Scientist: The target is a eukaryotic phosphoribosyl-AMP cyclohydrolase: MEVLFKPTKASEVPIRHDYDQAVSYFVGAAAAGDDIGIKEDKGFAINPWTAVRFENSKTILNADSATAMGEYYFTTLEGTVAKVEYTFQYKRGADGNLKIVVHHSSLPYSP

The starting design is a 65-residue minibinder: GENFLEILARQYRRVLREVKKEIRKKLKKGKSDKSVIVEVYKKFAKKYGPILTFLILIALIKQLQ

How does it sit?

Colleague: All structures and binding effects here are model predictions, not experimental findings. The binder's helix 1 lies against target Y90, R92 and L98, and helix 2 against target V23, F26 and V27. Helix 3 runs along a largely hydrophobic surface, from target F5 and I100 past F74 to W49.

Scientist: Which direction does binding move with the binder mutations R14->T/F54->I?

Colleague: Sharply downward, in the prediction. On helix 3, binder F54 touches target F26, F44, A45 and F74, while isoleucine reaches only F26 and A45. On helix 1, threonine loses the hydrogen bond to target N97. Removing a ring from an aromatic cluster is plausibly costly, but either mutation could be responsible.

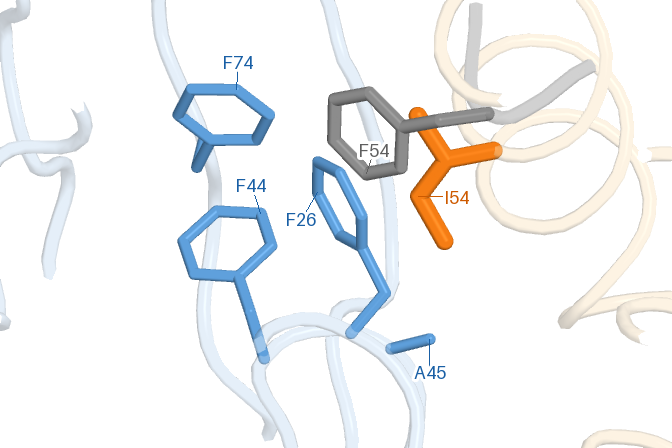
Binder F54->I, with the old side chain gray, the new one orange, and target F26, F44, A45 and F74 blue. These views use one predicted model apiece and draw its polar contacts as dashes; the text follows the consensus of the predictions, so the two can differ.

Scientist: After F4->P/L8->K, does the binder attach better than before?

Colleague: No, it is predicted to attach less well. On helix 1, F4 spans target D64 to A66 and Y90 to R92, whereas proline shifts to target F54, Y86 and F88. Lysine gives up L8's packing against target Y90 and brings a positive charge near target R92. Repulsion and proline's constrained backbone may both contribute.

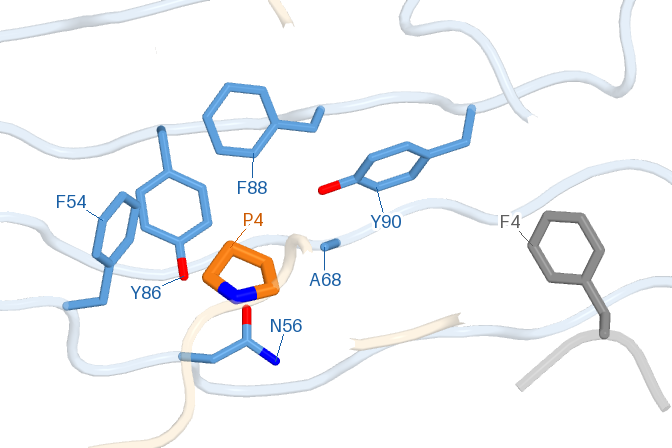
Binder F4->P near target F54, Y86, F88 and Y90, with the old binder laid onto the new pose.

Scientist: Is F4->H/I61->F tolerated without loss of affinity?

Colleague: No, much predicted affinity is lost. Histidine hydrogen-bonds to the backbone of target S65 but leaves Y90, K91 and R92. On helix 3, phenylalanine keeps target W49 and trades T50 for P48. The more polar ring at 4 or the bulkier residue at 61 could be the poor fit.

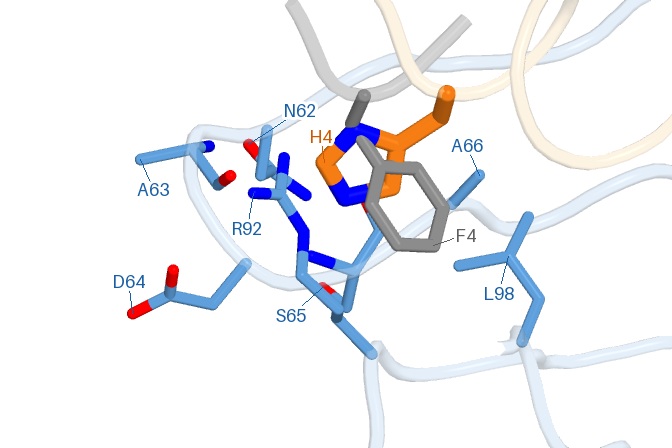
Binder F4->H beside target D64, S65, A66, R92 and L98.

Scientist: Is I51->H expected to be affinity-enhancing or affinity-reducing?

Colleague: It is expected to be enhancing, and this candidate becomes the baseline. On helix 3, histidine keeps isoleucine's contacts with target V3, F5, I100 and H103, reaches F26, and hydrogen-bonds to H103. Its flat ring may fill this partly aromatic pocket more completely.

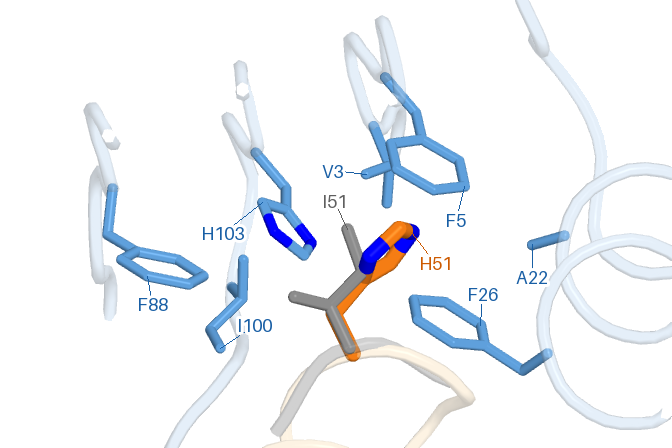
Binder I51->H among target V3, F5, F26, I100 and H103.

Scientist: Which way does binding move with I7->L?

Colleague: Predicted binding stays flat, so the baseline keeps I7. Both isomers rest against target R92 from helix 1, suggesting that this contact is indifferent to where the side chain branches.

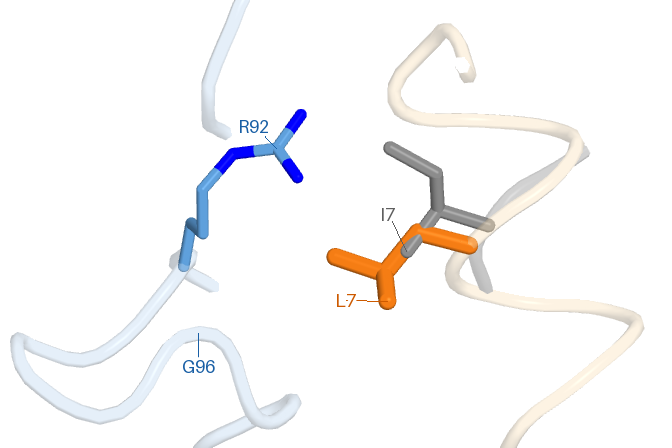
Binder I7->L beside target R92 and G96.

Scientist: Does the binder attach better after H51->T?

Colleague: No, it is modelled as attaching less well. Threonine still hydrogen-bonds to target H103 and picks up F88, but loses V3, F5 and F26. The hydrogen bond apparently cannot make up for a side chain too small to span the pocket.

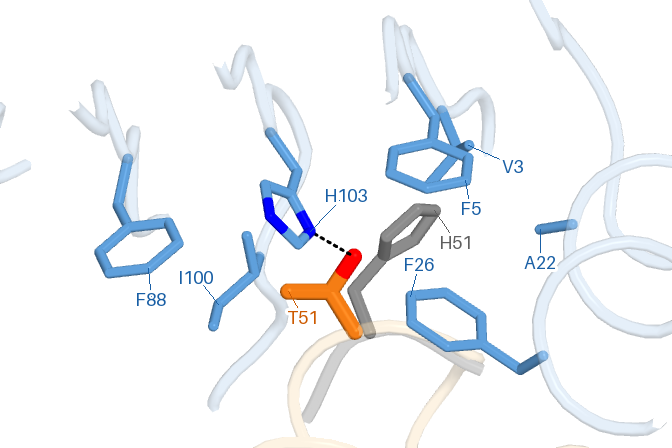
Binder H51->T among target V3, F5, F26, F88 and H103.

Scientist: Is K42->L/L52->F tolerated without loss of affinity?

Colleague: Yes, with predicted affinity about unchanged, though neither is kept. On helix 2, leucine cannot make lysine's hydrogen bond to the backbone of target A31. On helix 3, phenylalanine leaves target L98 and only grazes I100. Binder F4 and I7 now reach that L98, which may compensate.

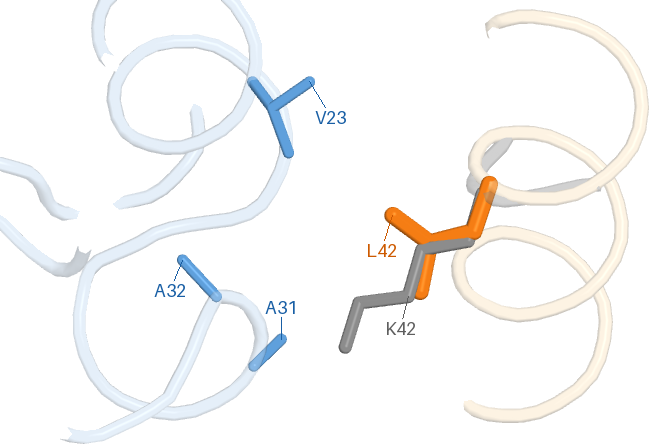
Binder K42->L near target V23, A31 and A32.

Scientist: Should Y41->K enhance or reduce affinity?

Colleague: It is expected to reduce it greatly. On helix 2, Y41 covers target V23, F26 and V27. The lysine candidate cannot be placed reliably, so its contacts are unknown, but a flexible, charged side chain is probably a poor cover for that hydrophobic patch.

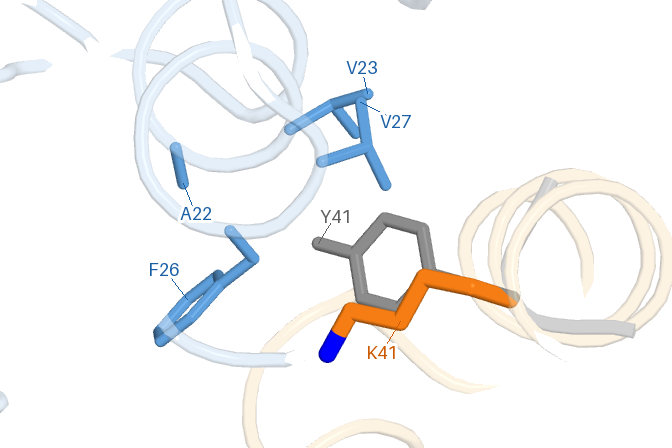
Binder Y41->K with target A22, V23, F26 and V27.

Scientist: Where does binding go with K46->F?

Colleague: Nowhere; the prediction stays level, and the baseline stands. This helix 2 position hydrogen-bonds to target Y19 through its own backbone, which it does with either side chain.

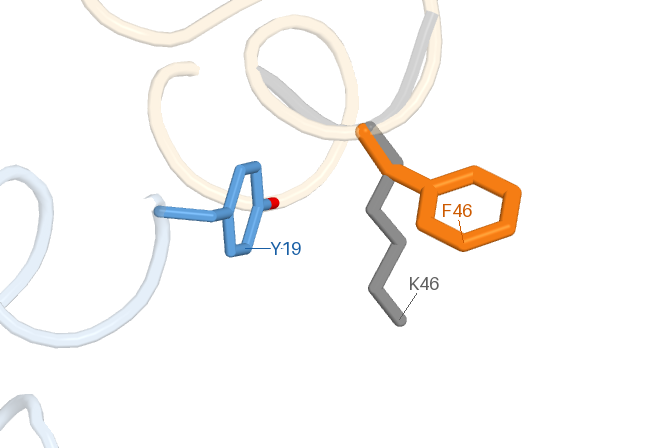
Binder K46->F beside target Y19.

Scientist: After A45->Y/Q65->H, does the binder hold the target better?

Colleague: No, its predicted hold is weaker. On helix 2, tyrosine adds target V23 to the Y19 contact, but binder K46 loses its backbone bond to that Y19. At the binder's tail, histidine loses glutamine's hydrogen bond to the backbone of target T50. The two mutations' effects cannot be separated here.

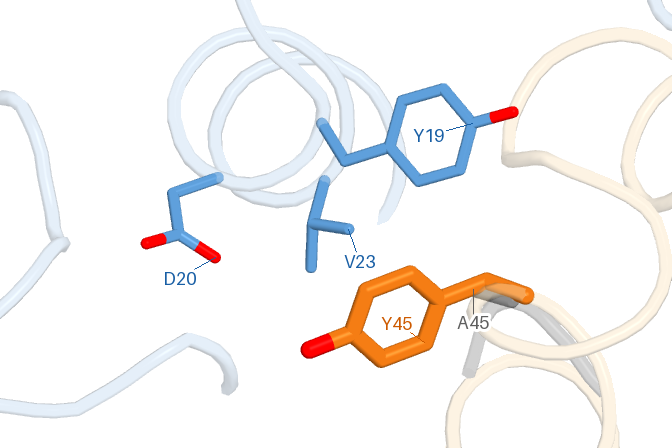
Binder A45->Y near target Y19, D20 and V23.

Scientist: Can the binder take K46->E/I58->R without losing affinity?

Colleague: No, the computed loss is large. Glutamate preserves the backbone bond to target Y19. On helix 3, I58 sits among target V52, F54, Y72 and F74; arginine leaves all three rings, touching W49 and bonding to the backbone of target A45. Charge at this hydrophobic site is the likelier cause, though it is not isolated.

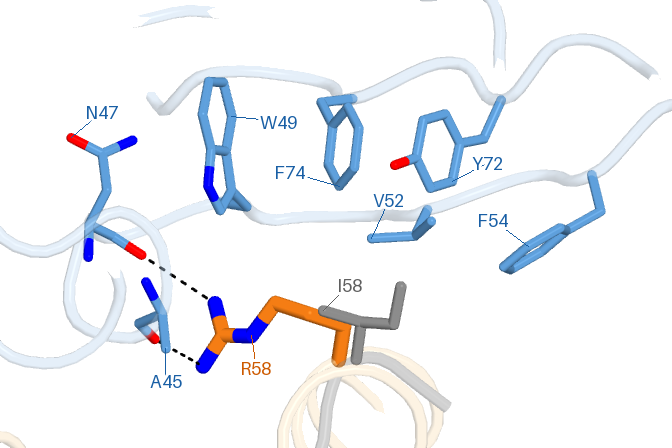
Binder I58->R among target A45, W49, V52, F54, Y72 and F74.

Scientist: Is I61->V expected to enhance affinity or reduce it?

Colleague: It is expected to do neither, so I61 stays. In the baseline, isoleucine touches target W49, T50, A51 and V52. Valine, similarly branched but one carbon smaller, keeps all but V52, which seems sufficient.

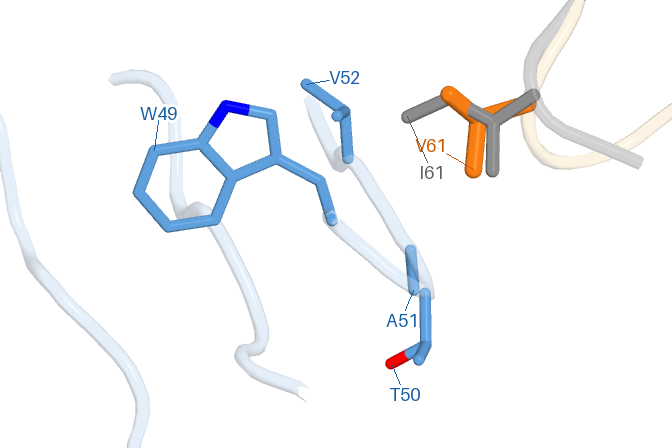
Binder I61->V against target W49, T50, A51 and V52.

Scientist: Which direction does binding take with L8->M/H51->L?

Colleague: It stays flat in the prediction, and neither mutation is carried forward. Methionine keeps target Y90 and L98 and adds A66. Leucine loses the hydrogen bond to target H103 but retains histidine's packing partners, including F26. Together with the threonine result, this suggests that filling the pocket matters more than the bond, although M8 could mask a loss.

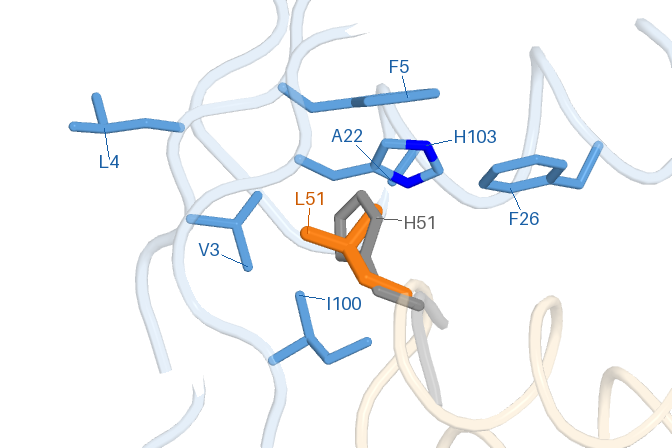
Binder H51->L among target V3, F5, F26, I100 and H103.

Scientist: Does I61->Y make the binder attach better?

Colleague: No, it is predicted to attach less well. Tyrosine touches only target W49, giving up T50, A51 and V52, and binder I58 loses target Y72. A large ring seems unable to settle where isoleucine and valine do, consistent with the earlier phenylalanine candidate.

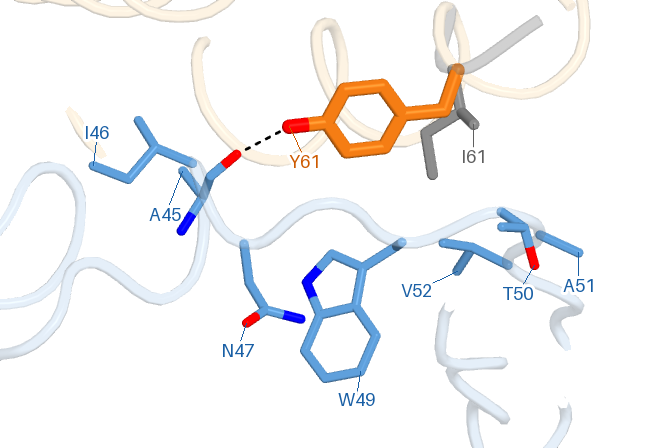
Binder I61->Y near target W49, T50, A51 and V52.

Scientist: Is D33->K/I58->M tolerated without loss of affinity?

Colleague: Yes, and predicted affinity even improves, so both join H51 in the baseline. On helix 2, D33 has no lasting target contact, whereas lysine hydrogen-bonds to the backbone of target W49. Methionine keeps target V52 and F74 and exchanges target F54 and Y72 for A45. Lysine's reach, methionine's flexible hydrophobic chain, or both could account for the gain.

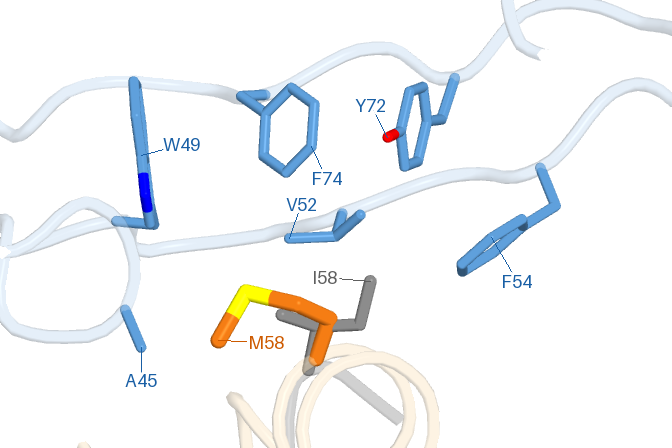
Binder I58->M among target A45, V52, F54, Y72 and F74.

Scientist: Is G49->D/L52->Y likely to be enhancing or reducing?

Colleague: Neither, by prediction, so the baseline holds. In the loop before helix 3, aspartate rests against target K99, which glycine only brushes. Tyrosine keeps target I100 and swaps L98 for Y90. Binder H51 loses target F26, however, and binder Q11 its bond to target G96, so gains and losses may cancel.

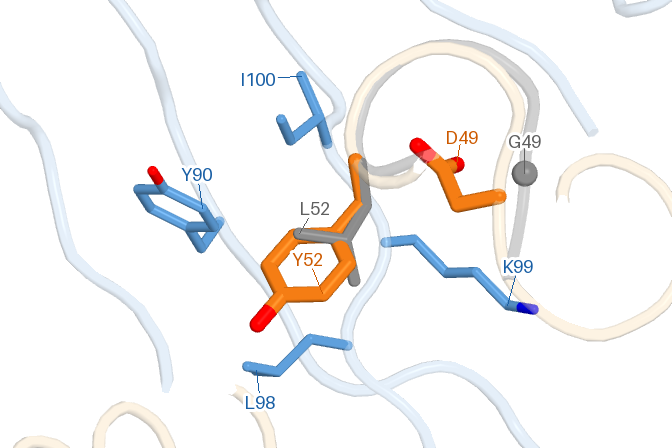
Binder G49->D/L52->Y beside target Y90, L98, K99 and I100.

Scientist: How does binding move with Q65->M?

Colleague: Computed binding stays about level, and Q65 remains. Methionine loses both the packing and the hydrogen bond with target T50, suggesting that this terminal contact contributes little.

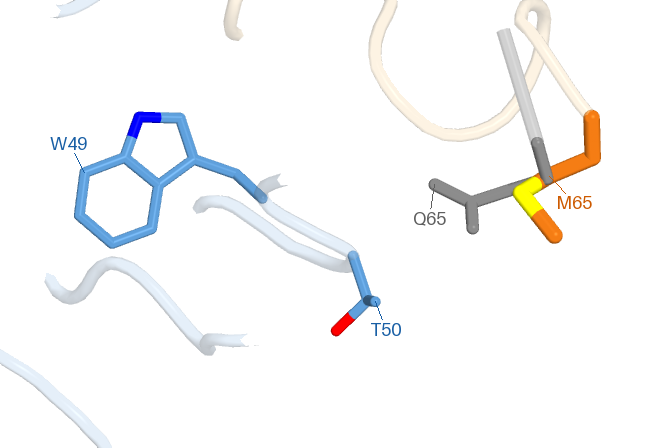
Binder Q65->M near target W49 and T50.

Scientist: Does the binder attach better with Y41->F?

Colleague: No, it is predicted to attach about as before, so Y41 stays. Phenylalanine covers the same target V23, F26 and V27. Set beside the lysine result, this implies that the hydrophobic ring does the work and the hydroxyl is dispensable.

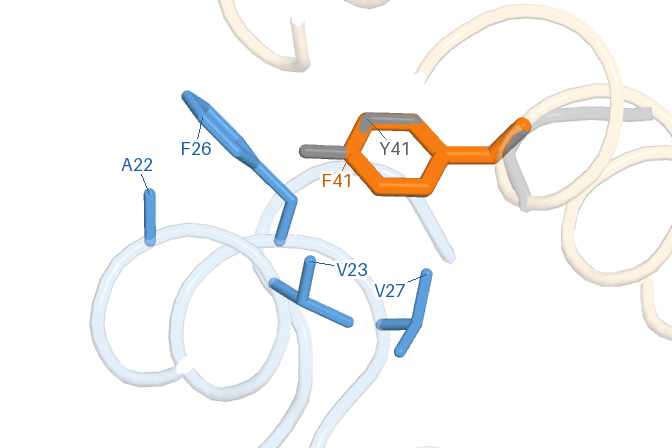
Binder Y41->F against target A22, V23, F26 and V27.

Scientist: Is V38->Y/L52->W tolerated without a cost in affinity?

Colleague: No, predicted affinity is lost. On helix 2, tyrosine keeps target A31, bonds to its backbone and adds V27. Tryptophan reaches target Y90 and bonds to the backbone of L98. Meanwhile binder F4 and I7 lose target R92, and binder Q11 its bond to target G96. The added bulk may disturb helix 1, but similar losses are tolerated in other candidates, so the contacts do not fully explain this.

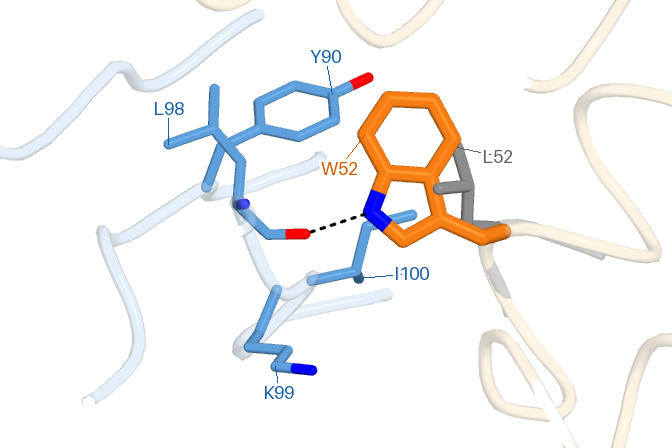
Binder L52->W beside target Y90, L98, K99 and I100.

Scientist: Which design is best overall?

Colleague: The one carrying D33->K/I51->H/I58->M, with a confidently modelled interface and far better predicted binding than the start: GENFLEILARQYRRVLREVKKEIRKKLKKGKSKKSVIVEVYKKFAKKYGPHLTFLILMALIKQLQ

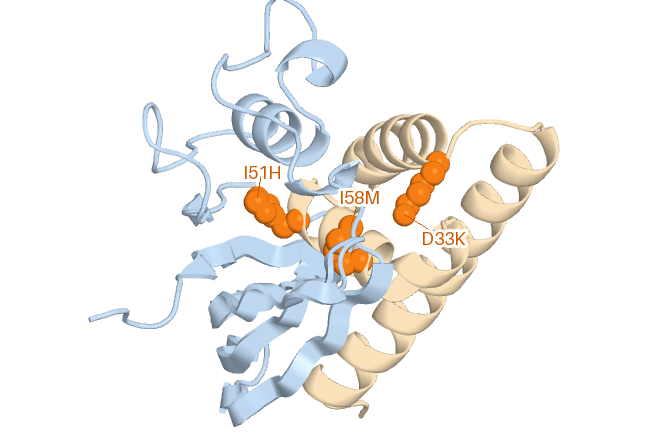
The final complex, with the target pale blue, the binder pale orange, and side chains that differ from the start as orange spheres.

Scientist: What does this target want from a binder?

Colleague: The predictions favor closely fitted, mostly hydrophobic side chains. Binder position 41 suits an aromatic ring over target V23, F26 and V27. Position 51 suits a residue that spans the pocket from target V3 and F5 to F26, as histidine does and leucine may. Position 61 suits compact isoleucine or valine, and methionine at 58 is favored together with lysine at 33. Paired mutations also support keeping the binder's F4 and F54 and a hydrophobic residue at 8, while 7, 46 and 65 accept the single substitutions tried.

The predictions disfavor lysine at 41, a small residue at 51 and a large ring at 61. Less certainly, they disfavor positive charge at 8 or 58 and bulky rings at 38 and 52 together. An extra hydrogen bond is no assurance of better predicted binding, especially when packing is lost along the way.